The starting design was a 71-residue helical minibinder for which the modelling found no reliable position on its target, an N-acetyltransferase from Propionibacteriaceae.

Target sequence: MDGPISRQDGRVTRTIEDLFPPFGVTITCGPLSMRPLRESDAPGFEDAVRTHGIYDDGRVMPFLTPWADAGDRIGVNLLQQLLWSNWATFSPDQWQLPFRVEFEGRFVGVQDVFTRTPFLATRTLETGSWLLRPEQGRGTGTLMRQAVCAFAFDDLGAERMASGAFLGNERSLGVSRKVGYVPNGVHRLPQPDGEGWREELQLLLTPDAFVRPSDPVVCTGVDAFRRFIGLDAESDAPS

Starting binder sequence: MKKKINSTNLFYKSREVILEGVKEGLTQKQIKEKLRKFLREFYDDEVAENALEELMWGHRGIFVQFGVKES

Here is the predicted structure of the unmutated complex.
């Protein structure tokens, strides 16, 4: 009983990123910075979308569901239908990183990357993206797609990137063309605001066709993320 | 002739179909089939199948929230 007090204070020694590595992934490319959307982003996200809108002048609805038309429910829908469900279902077989995108420190939109099919089996990732309306037509959409594709190819070992855009969405198709995507088929999907269907062009990008950005793409949190999604399985423990 | 549905009704109705399946104790596979049948009331097979994949992805959090088994 003569030994010193065996005290362990209650200090917190692990970060949220230590517990959940997807939160620790960051991507930068020149004036562009991207990190996963978090709960604290929801009020600003809602305010920006309500204030500025996201639909282009062509009036083409770019999404199957009109989430941006939800008014004062945009923020709670982001939490309930994207963030909480995404984090709760995050696994090596099924994951999504919805990146909050800043350009010169200003929130401009979202760049998403996700597993439509199991990544370990198919080495294929899919992207979706949108910009606040004032931020469109300035090259930012191309840059953020280039940044996330560089992350996918160089850090995750993706062999293919997939994307889709409804025919008539010329701004999105232009971005894909500039990045090096090629057509890979056509799907019919429901009309979002009417009856019937419309066509979505499927797009495919390979490393050989990828047009890289002029600025270096710098990623952090990659090693922990790779282990978390099962890419570096030297450990005995499942992630 | 197929029934008509707008995008708002599609989103909410598909969620209702999934939650109904959860209450019935269905697996994810069984819920997917339930949702496929619902979509075929409104769309031909190709459109219904493409919509099904989007909606199953979009509503995936429900299965974790309620502990729904895959099969």
């Amino acid at each position: 009983m003569d030994g010193p007090i065996s005290r362990q204070d209650g200090r917190v020694t692990r970060t949220i990123e230590d517990l959940f590595p997807p939160f620790g992934v960051t991507i930068t490319c020149g004036p562009l910075s991207m990190r996963p959307l978090r709960e604290s982003d929801a009020p600003g996200f809602e305010d920006a979308v309500r204030t500025h809108g996201i639909y282009d002048d062509g009036r083409v609805m770019p999404f199957l569901t009109p989430w941006a038309d939800a008014g004062d429910r945009i923020g709670v829908n982001l939490l309930q239908q994207l963030l909480w469900s995404n984090w709760a279902t995050f696994s090596p077989d099924q994951w999504q990183l919805p990146f909050r995108v800043e350009f010169e420190g200003r929130f401009v939109g979202v760049q998403d990357v996700f597993t439509r099919t199991p990544f370990l089996a198919t080495r294929t990732l899919e992207t979706g993206s949108w910009l606040l309306r004032p931020e469109q037509g300035r090259g930012t959409g191309t840059l953020m797609r280039q940044a996330v594709c560089a992350f996918a190819f160089d850090d995750l070992g993706a062999e293919r990137m997939a994307s889709g855009a409804f025919l008539g969405n010329e701004r999105s198709l232009g971005v894909s063309r500039k990045v090096g995507y090629v057509p890979n088929g056509v799907h019919r999907l429901p009309q979002p605001d009417g009856e019937g269907w419309r066509e979505e062009l499927q797009l495919l990008l390979t490393p050989d066709a990828f047009v890289r950005p002029s600025d270096p793409v710098v990623c952090t949190g990659v090693d922990a993320f790779r282990r978390f999604i099962g890419l570096d399985a030297e450990s005995d423990a499942p992630s | 002739m197929k029934k008509k549905i707008n995008s708002t009704n599609l989103f909410y109705k598909s969620r209702e179909v999934i939650l109904e399946g959860v209450k019935e104790g269905l697996t994810q596979k069984q819920i997917k089939e339930k949702l496929r049948k619902f979509l075929r009331e409104f769309y031909d097979d190709e459109v219904a199948e493409n919509a099904l994949e989007e909606l199953m992805w979009g509503h995936r959090g429900i299965f974790v929230q309620f502990g729904v088994k895959e099969s």

All structures here were predicted by computer, and all outcomes were computed from their interfaces rather than measured. Each candidate was made from, and compared with, the baseline, meaning the best design up to that point.

## Candidate 1: S7T/V47I/N50A

S7T added a methyl group in the binder's first helix, while V47I enlarged a hydrophobic side chain and N50A removed an amide in the third. None of the old residues had contacts that could be trusted. Following S7T/V47I/N50A, the binder was predicted to bind more weakly. It still lacked a settled position, so contacts could not explain the loss.

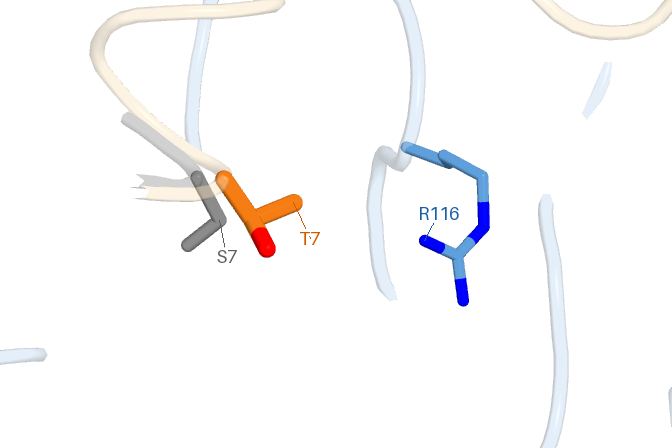
S7T is shown with target R116, with the old side chain in gray, the new one in orange and the target in blue. In every panel, a dashed line is a polar contact in that particular model; the text counts only contacts that most of the models share.

## Candidate 2: Y43N/R60V

Y43N exchanged an aromatic loop residue for a small amide, and R60V removed a positive charge from helix 3. Neither old residue had a known partner. The pair amounted to a predicted downgrade to binding. The placement remained uncertain, offering no structural reason, and the starting design stayed the baseline.

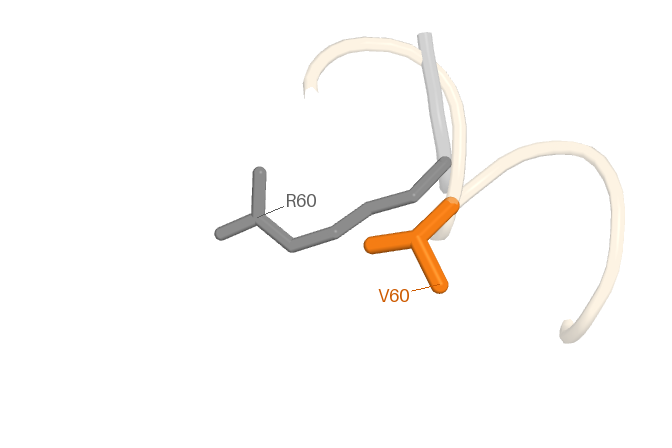
R60V is shown, with no target residue near enough to be drawn.

## Candidate 3: A51L/W57F

In helix 3, where no contacts could yet be assigned, A51L lengthened a small side chain and W57F trimmed a large aromatic one. When A51L/W57F was introduced into the baseline, modelled binding improved.

The binder now took up a defined position, with L51 against target P190 and F57 against target R116. Proline's ring and arginine's long side chain both offer surfaces for nonpolar groups to lie on, which probably helped seat the helix. Neither replacement could be credited alone, and both were carried forward.

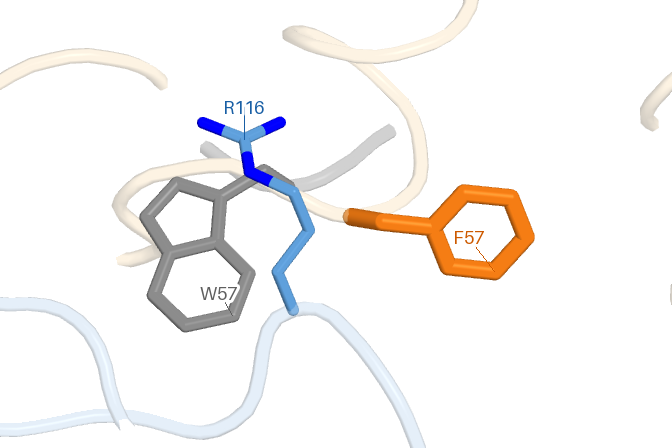
W57F is shown with target R116.

## Candidate 4: G61H

Binder G61, in helix 3, only grazed target L82, and G61H gave it an imidazole ring. This replacement was strongly unfavorable for predicted binding. The binder no longer docked reliably. The ring may have been hard to accommodate as the helix then sat, and the baseline kept its glycine.

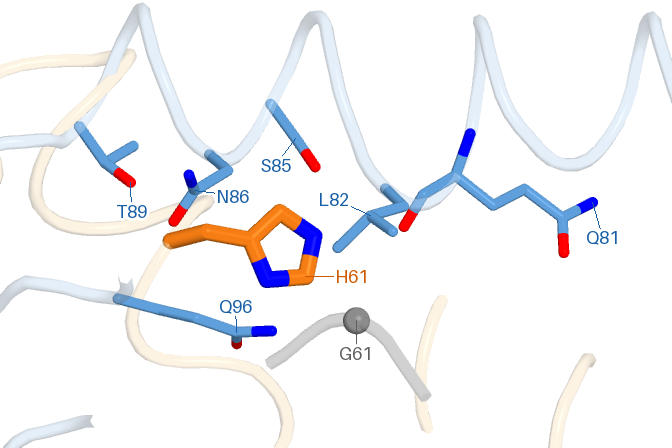
G61H is shown with target Q81, L82, S85, N86, T89 and Q96.

## Candidate 5: E46H

E46H replaced a helix 3 glutamate that lay against target R188 and formed a salt bridge with it. Following E46H, the binder was expected to bind far more weakly. No dependable complex emerged. Histidine cannot supply a negative charge, so the loss of the salt bridge was the likely cause, and E46 stayed.

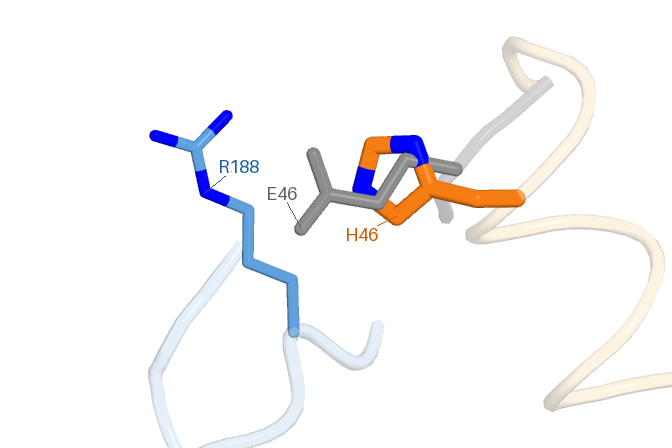
E46H is shown with target R188.

## Candidate 6: R15I/L51A/E53L

R15I in helix 1 and E53L in helix 3 replaced charged residues that brushed target Q80 and R116, respectively. L51A cut back the leucine resting on target P190. Together they represented a large downgrade to computed binding and were discarded. The binder lost its defined position, plausibly because alanine could not cover the proline, although the other replacements may have contributed.

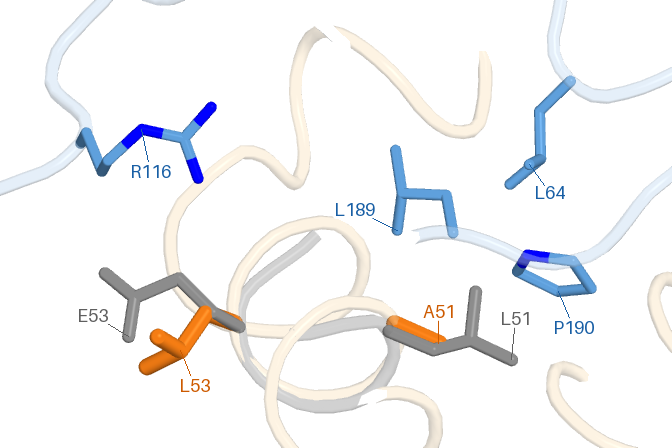
L51A and E53L are shown with target L64, R116, L189 and P190.

## Candidate 7: Y43E

The binder's loop residue Y43 also rested on target P190, and Y43E exchanged its ring for a carboxylate. When Y43E entered the baseline, predicted binding was greatly weakened. The binder could no longer be placed with confidence. Aromatic rings stack well on proline, and a flexible, charged side chain was probably a poor substitute. Y43 was retained.

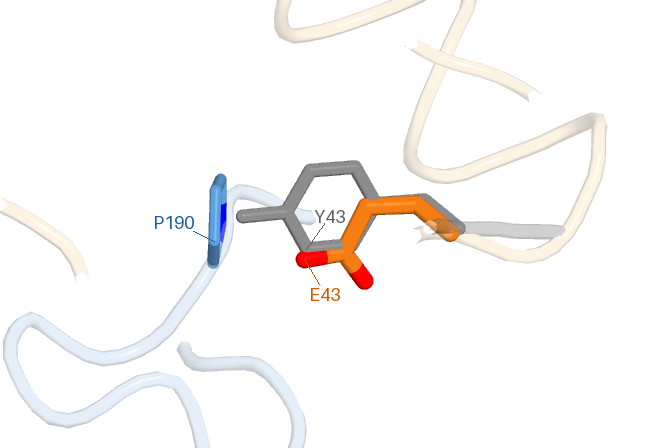
Y43E is shown with target P190.

## Candidate 8: F11H/F66K

F11H changed a helix 1 residue in glancing contact with target T65. F66K put a charge in helix 3 where phenylalanine had nestled against target F45, W67 and L78. The pair was unfavorable for modelled binding and was not kept.

The binder shifted. Its H11 hydrogen-bonded to target Q81, while K66 lay against target G164 and E200 and formed salt bridges with E126 and E200. However, K66 also approached the positive target R116, and binder E54 neared the negative target E126. Binder E46 lost its bridge to target R188, and binder V47 left target P190. The new charge pairs apparently did not repay the repulsion and lost contacts.

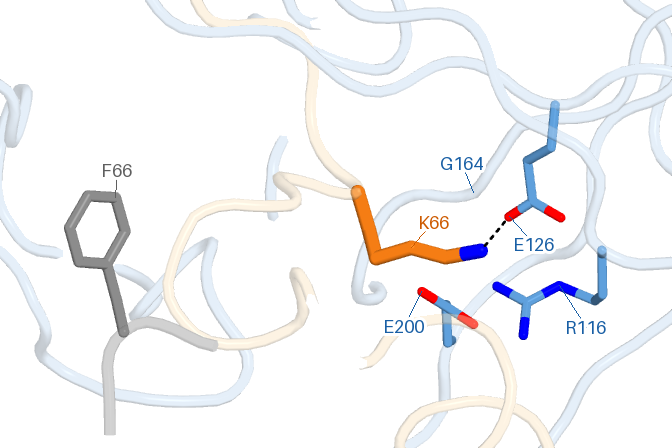
F66K is shown with target R116, E126, G164 and E200.

## Candidate 9: F11W/G61H/Q65M

F11W enlarged the ring that skimmed target T65, G61H again replaced the glycine near target L82, and Q65M changed a helix 3 glutamine with no lasting partner. Following F11W/G61H/Q65M, the binder was predicted to bind far more strongly, and this became the baseline.

The binder settled into a shifted position, with W11 hydrogen-bonded to target Q81. Its H61 fitted against target S85 and N86 and hydrogen-bonded to T89, Q94 and the backbone of S85. Binder M65 lay on target S85 and T89. Elsewhere, binder R60 gained a hydrogen bond to target Q96, and binder V64 met target T89.

Histidine can both donate and accept hydrogen bonds, which suits this polar patch. Yet G61H alone had been very damaging, so W11, M65 or both probably favored a position in which the ring could fit. The gain belonged to the combination.

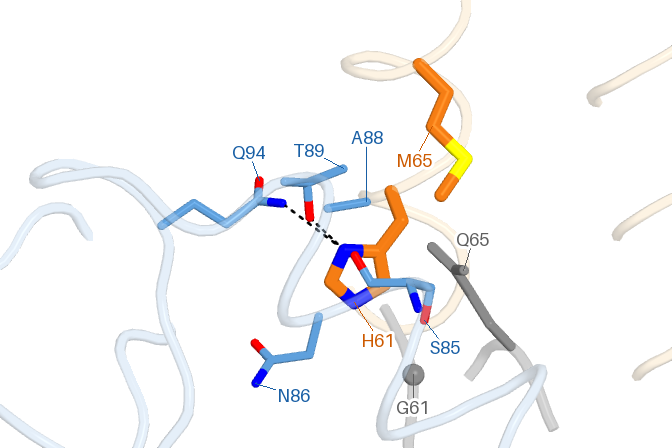
G61H and Q65M are shown with target S85, N86, A88, T89 and Q94.

## Candidate 10: N6Q/M65D

N6Q lengthened a loop residue that touched target D193, and M65D replaced the methionine lying on target S85 and T89. The pair counted as a large downgrade to predicted binding and was dropped. No reliable docking remained. Aspartate is short, charged and poor at supporting helices, making it a plausible cause, though its effect was not separated from that of N6Q.

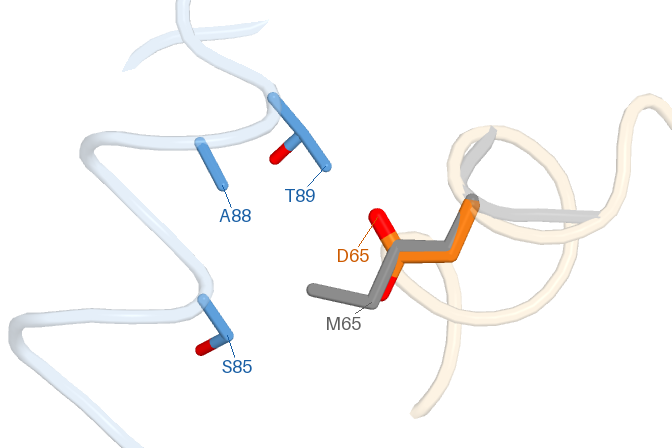
M65D is shown with target S85, A88 and T89.

## Candidate 11: S7A

Binder S7, in helix 1, touched target T65 and P192 and hydrogen-bonded to the P192 backbone through both its own backbone and its hydroxyl. S7A removed that hydroxyl. When S7A was introduced, computed binding improved, and the replacement joined the baseline.

A7 kept the backbone hydrogen bond and the packing with target P192, but gave up the side-chain bond and the T65 contact. The contacts alone did not explain the gain. Alanine may have stabilized the helix, or cost less to bury than serine.

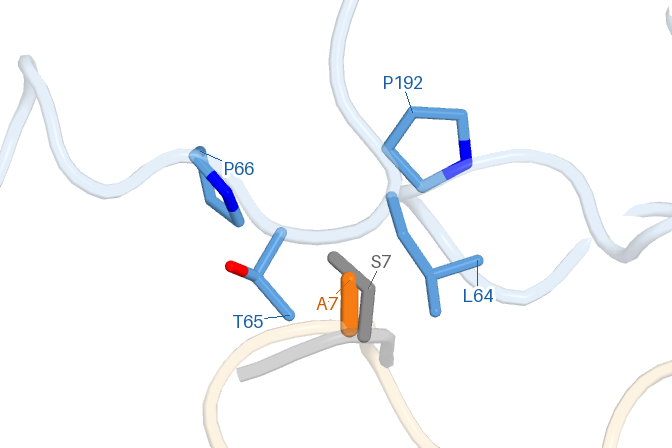
S7A is shown with target L64, T65, P66 and P192.

## Candidate 12: E53D

E53D shortened an acidic helix 3 residue that had no persistent contact with the target. It was essentially neutral for predicted binding, and the baseline stood. D53 likewise found no partner, and although binder L51 lost contact with target L64, this seemed to matter little. Keeping the same charge outside the interface probably made the change easy to tolerate.

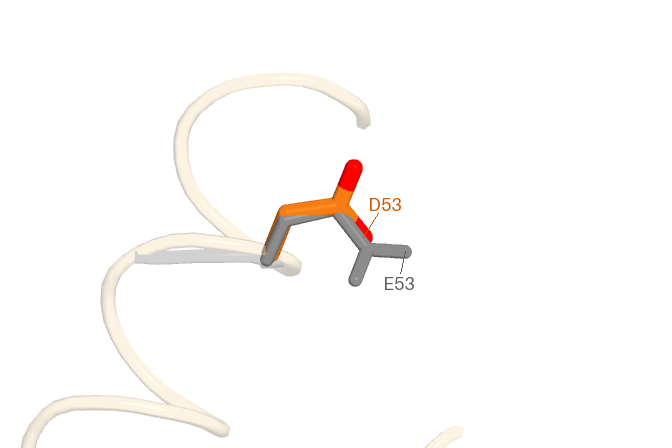
E53D is shown, with no target residue close enough to appear.

## Candidate 13: H59F/V64S/K69P

H59F in helix 3 and K69P in the following loop changed residues without stable target contacts, while V64S replaced the valine against target T89. Following H59F/V64S/K69P, modelled binding was far weaker, and none was kept. The binder's position became uncertain. Lost valine packing, an exposed phenylalanine or a backbone constrained by proline could each have contributed, but this candidate could not distinguish them.

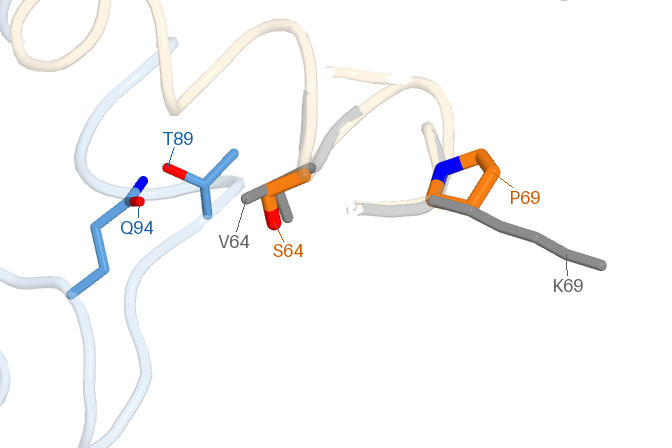
V64S and K69P are shown with target T89 and Q94.

## Candidate 14: F42K/S71D

F42K put a positive charge in helix 2, and S71D added an acidic side chain at the binder's C terminus. Neither old residue consistently touched the target. The pair was a downgrade to expected binding and was set aside. The new residues made no steady target contacts either, leaving the loss unexplained. One possibility was that F42 supported the binder's own fold.

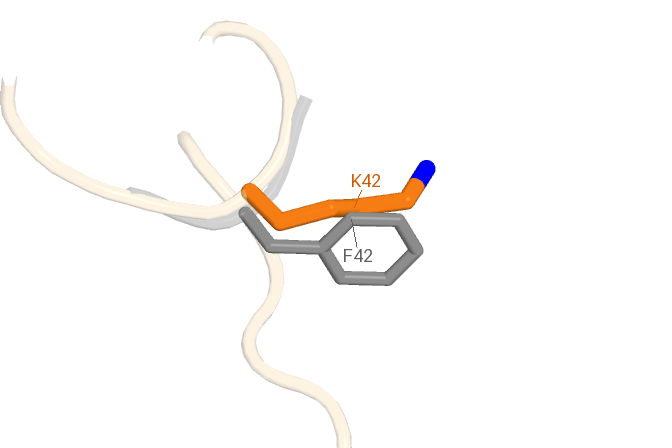
F42K is shown, with no target residue within drawing range.

## Candidate 15: E53D/G58K/V64S

In helix 3, E53D and G58K changed residues with no regular target partner, and V64S again replaced the valine on target T89. When E53D/G58K/V64S was introduced, predicted binding was left essentially unchanged, so the baseline was retained.

D53 still had no partner, and K58 just reached target L64 and T65. S64 stayed against target T89 and added a hydrogen bond to Q94. Binder W11 left target T65 and traded its hydrogen bond to target Q81 for packing, so gains and losses may have cancelled. Serine was tolerated here, suggesting that the large loss in candidate 13 involved H59F or K69P, alone or in combination with V64S.

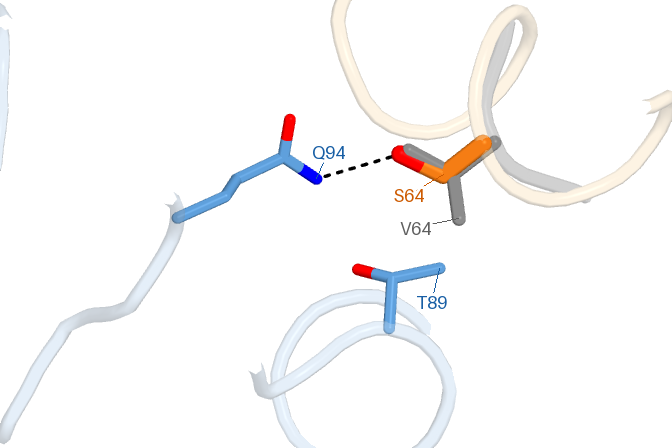
V64S is shown with target T89 and Q94.

## The resulting design and its interface

The best design overall was candidate 11, which carried S7A/F11W/A51L/W57F/G61H/Q65M. It had a confidently modelled interface and was predicted to bind far more strongly than the start.

Final binder sequence: MKKKINATNLWYKSREVILEGVKEGLTQKQIKEKLRKFLREFYDDEVAENLLEELMFGHRHIFVMFGVKES

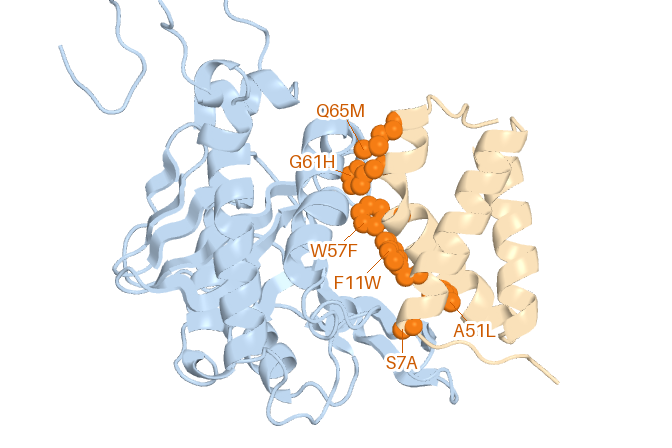
The whole final complex is shown with the target in pale blue, the binder in pale orange and the side chains that differ from the start as orange spheres.

The predictions favored a binder that laid helix 3 across several patches of the target. Along target H187 to P190, they favored an acid at binder position 46 to pair with target R188, and an aromatic ring at 43 and a leucine at 51 to cover target P190. Binder V47 added nonpolar packing there, and N50 hydrogen-bonded to the target backbone. At target R116, the favored design offered the aromatic F57 and the acidic E54, although E54 also lay near the like-charged target E200.

On the polar patch around target S85, T89 and Q94, histidine at binder position 61 was favored when accompanied by methionine at 65 and tryptophan at 11, with binder R60 and V64 in support. Binder W11 and Y12 hydrogen-bonded to target Q81. Beside target P192, alanine was preferred to serine at binder position 7, while binder N6 touched target D193 and binder K4 paired with target E195.

The predictions argued against removing the acid at binder position 46, putting a carboxylate at 43, or adding H61 on its own. Less certainly, because other replacements came with them, they also disfavored shrinking L51, placing aspartate at 65, and gaining new salt bridges at the expense of hydrophobic packing.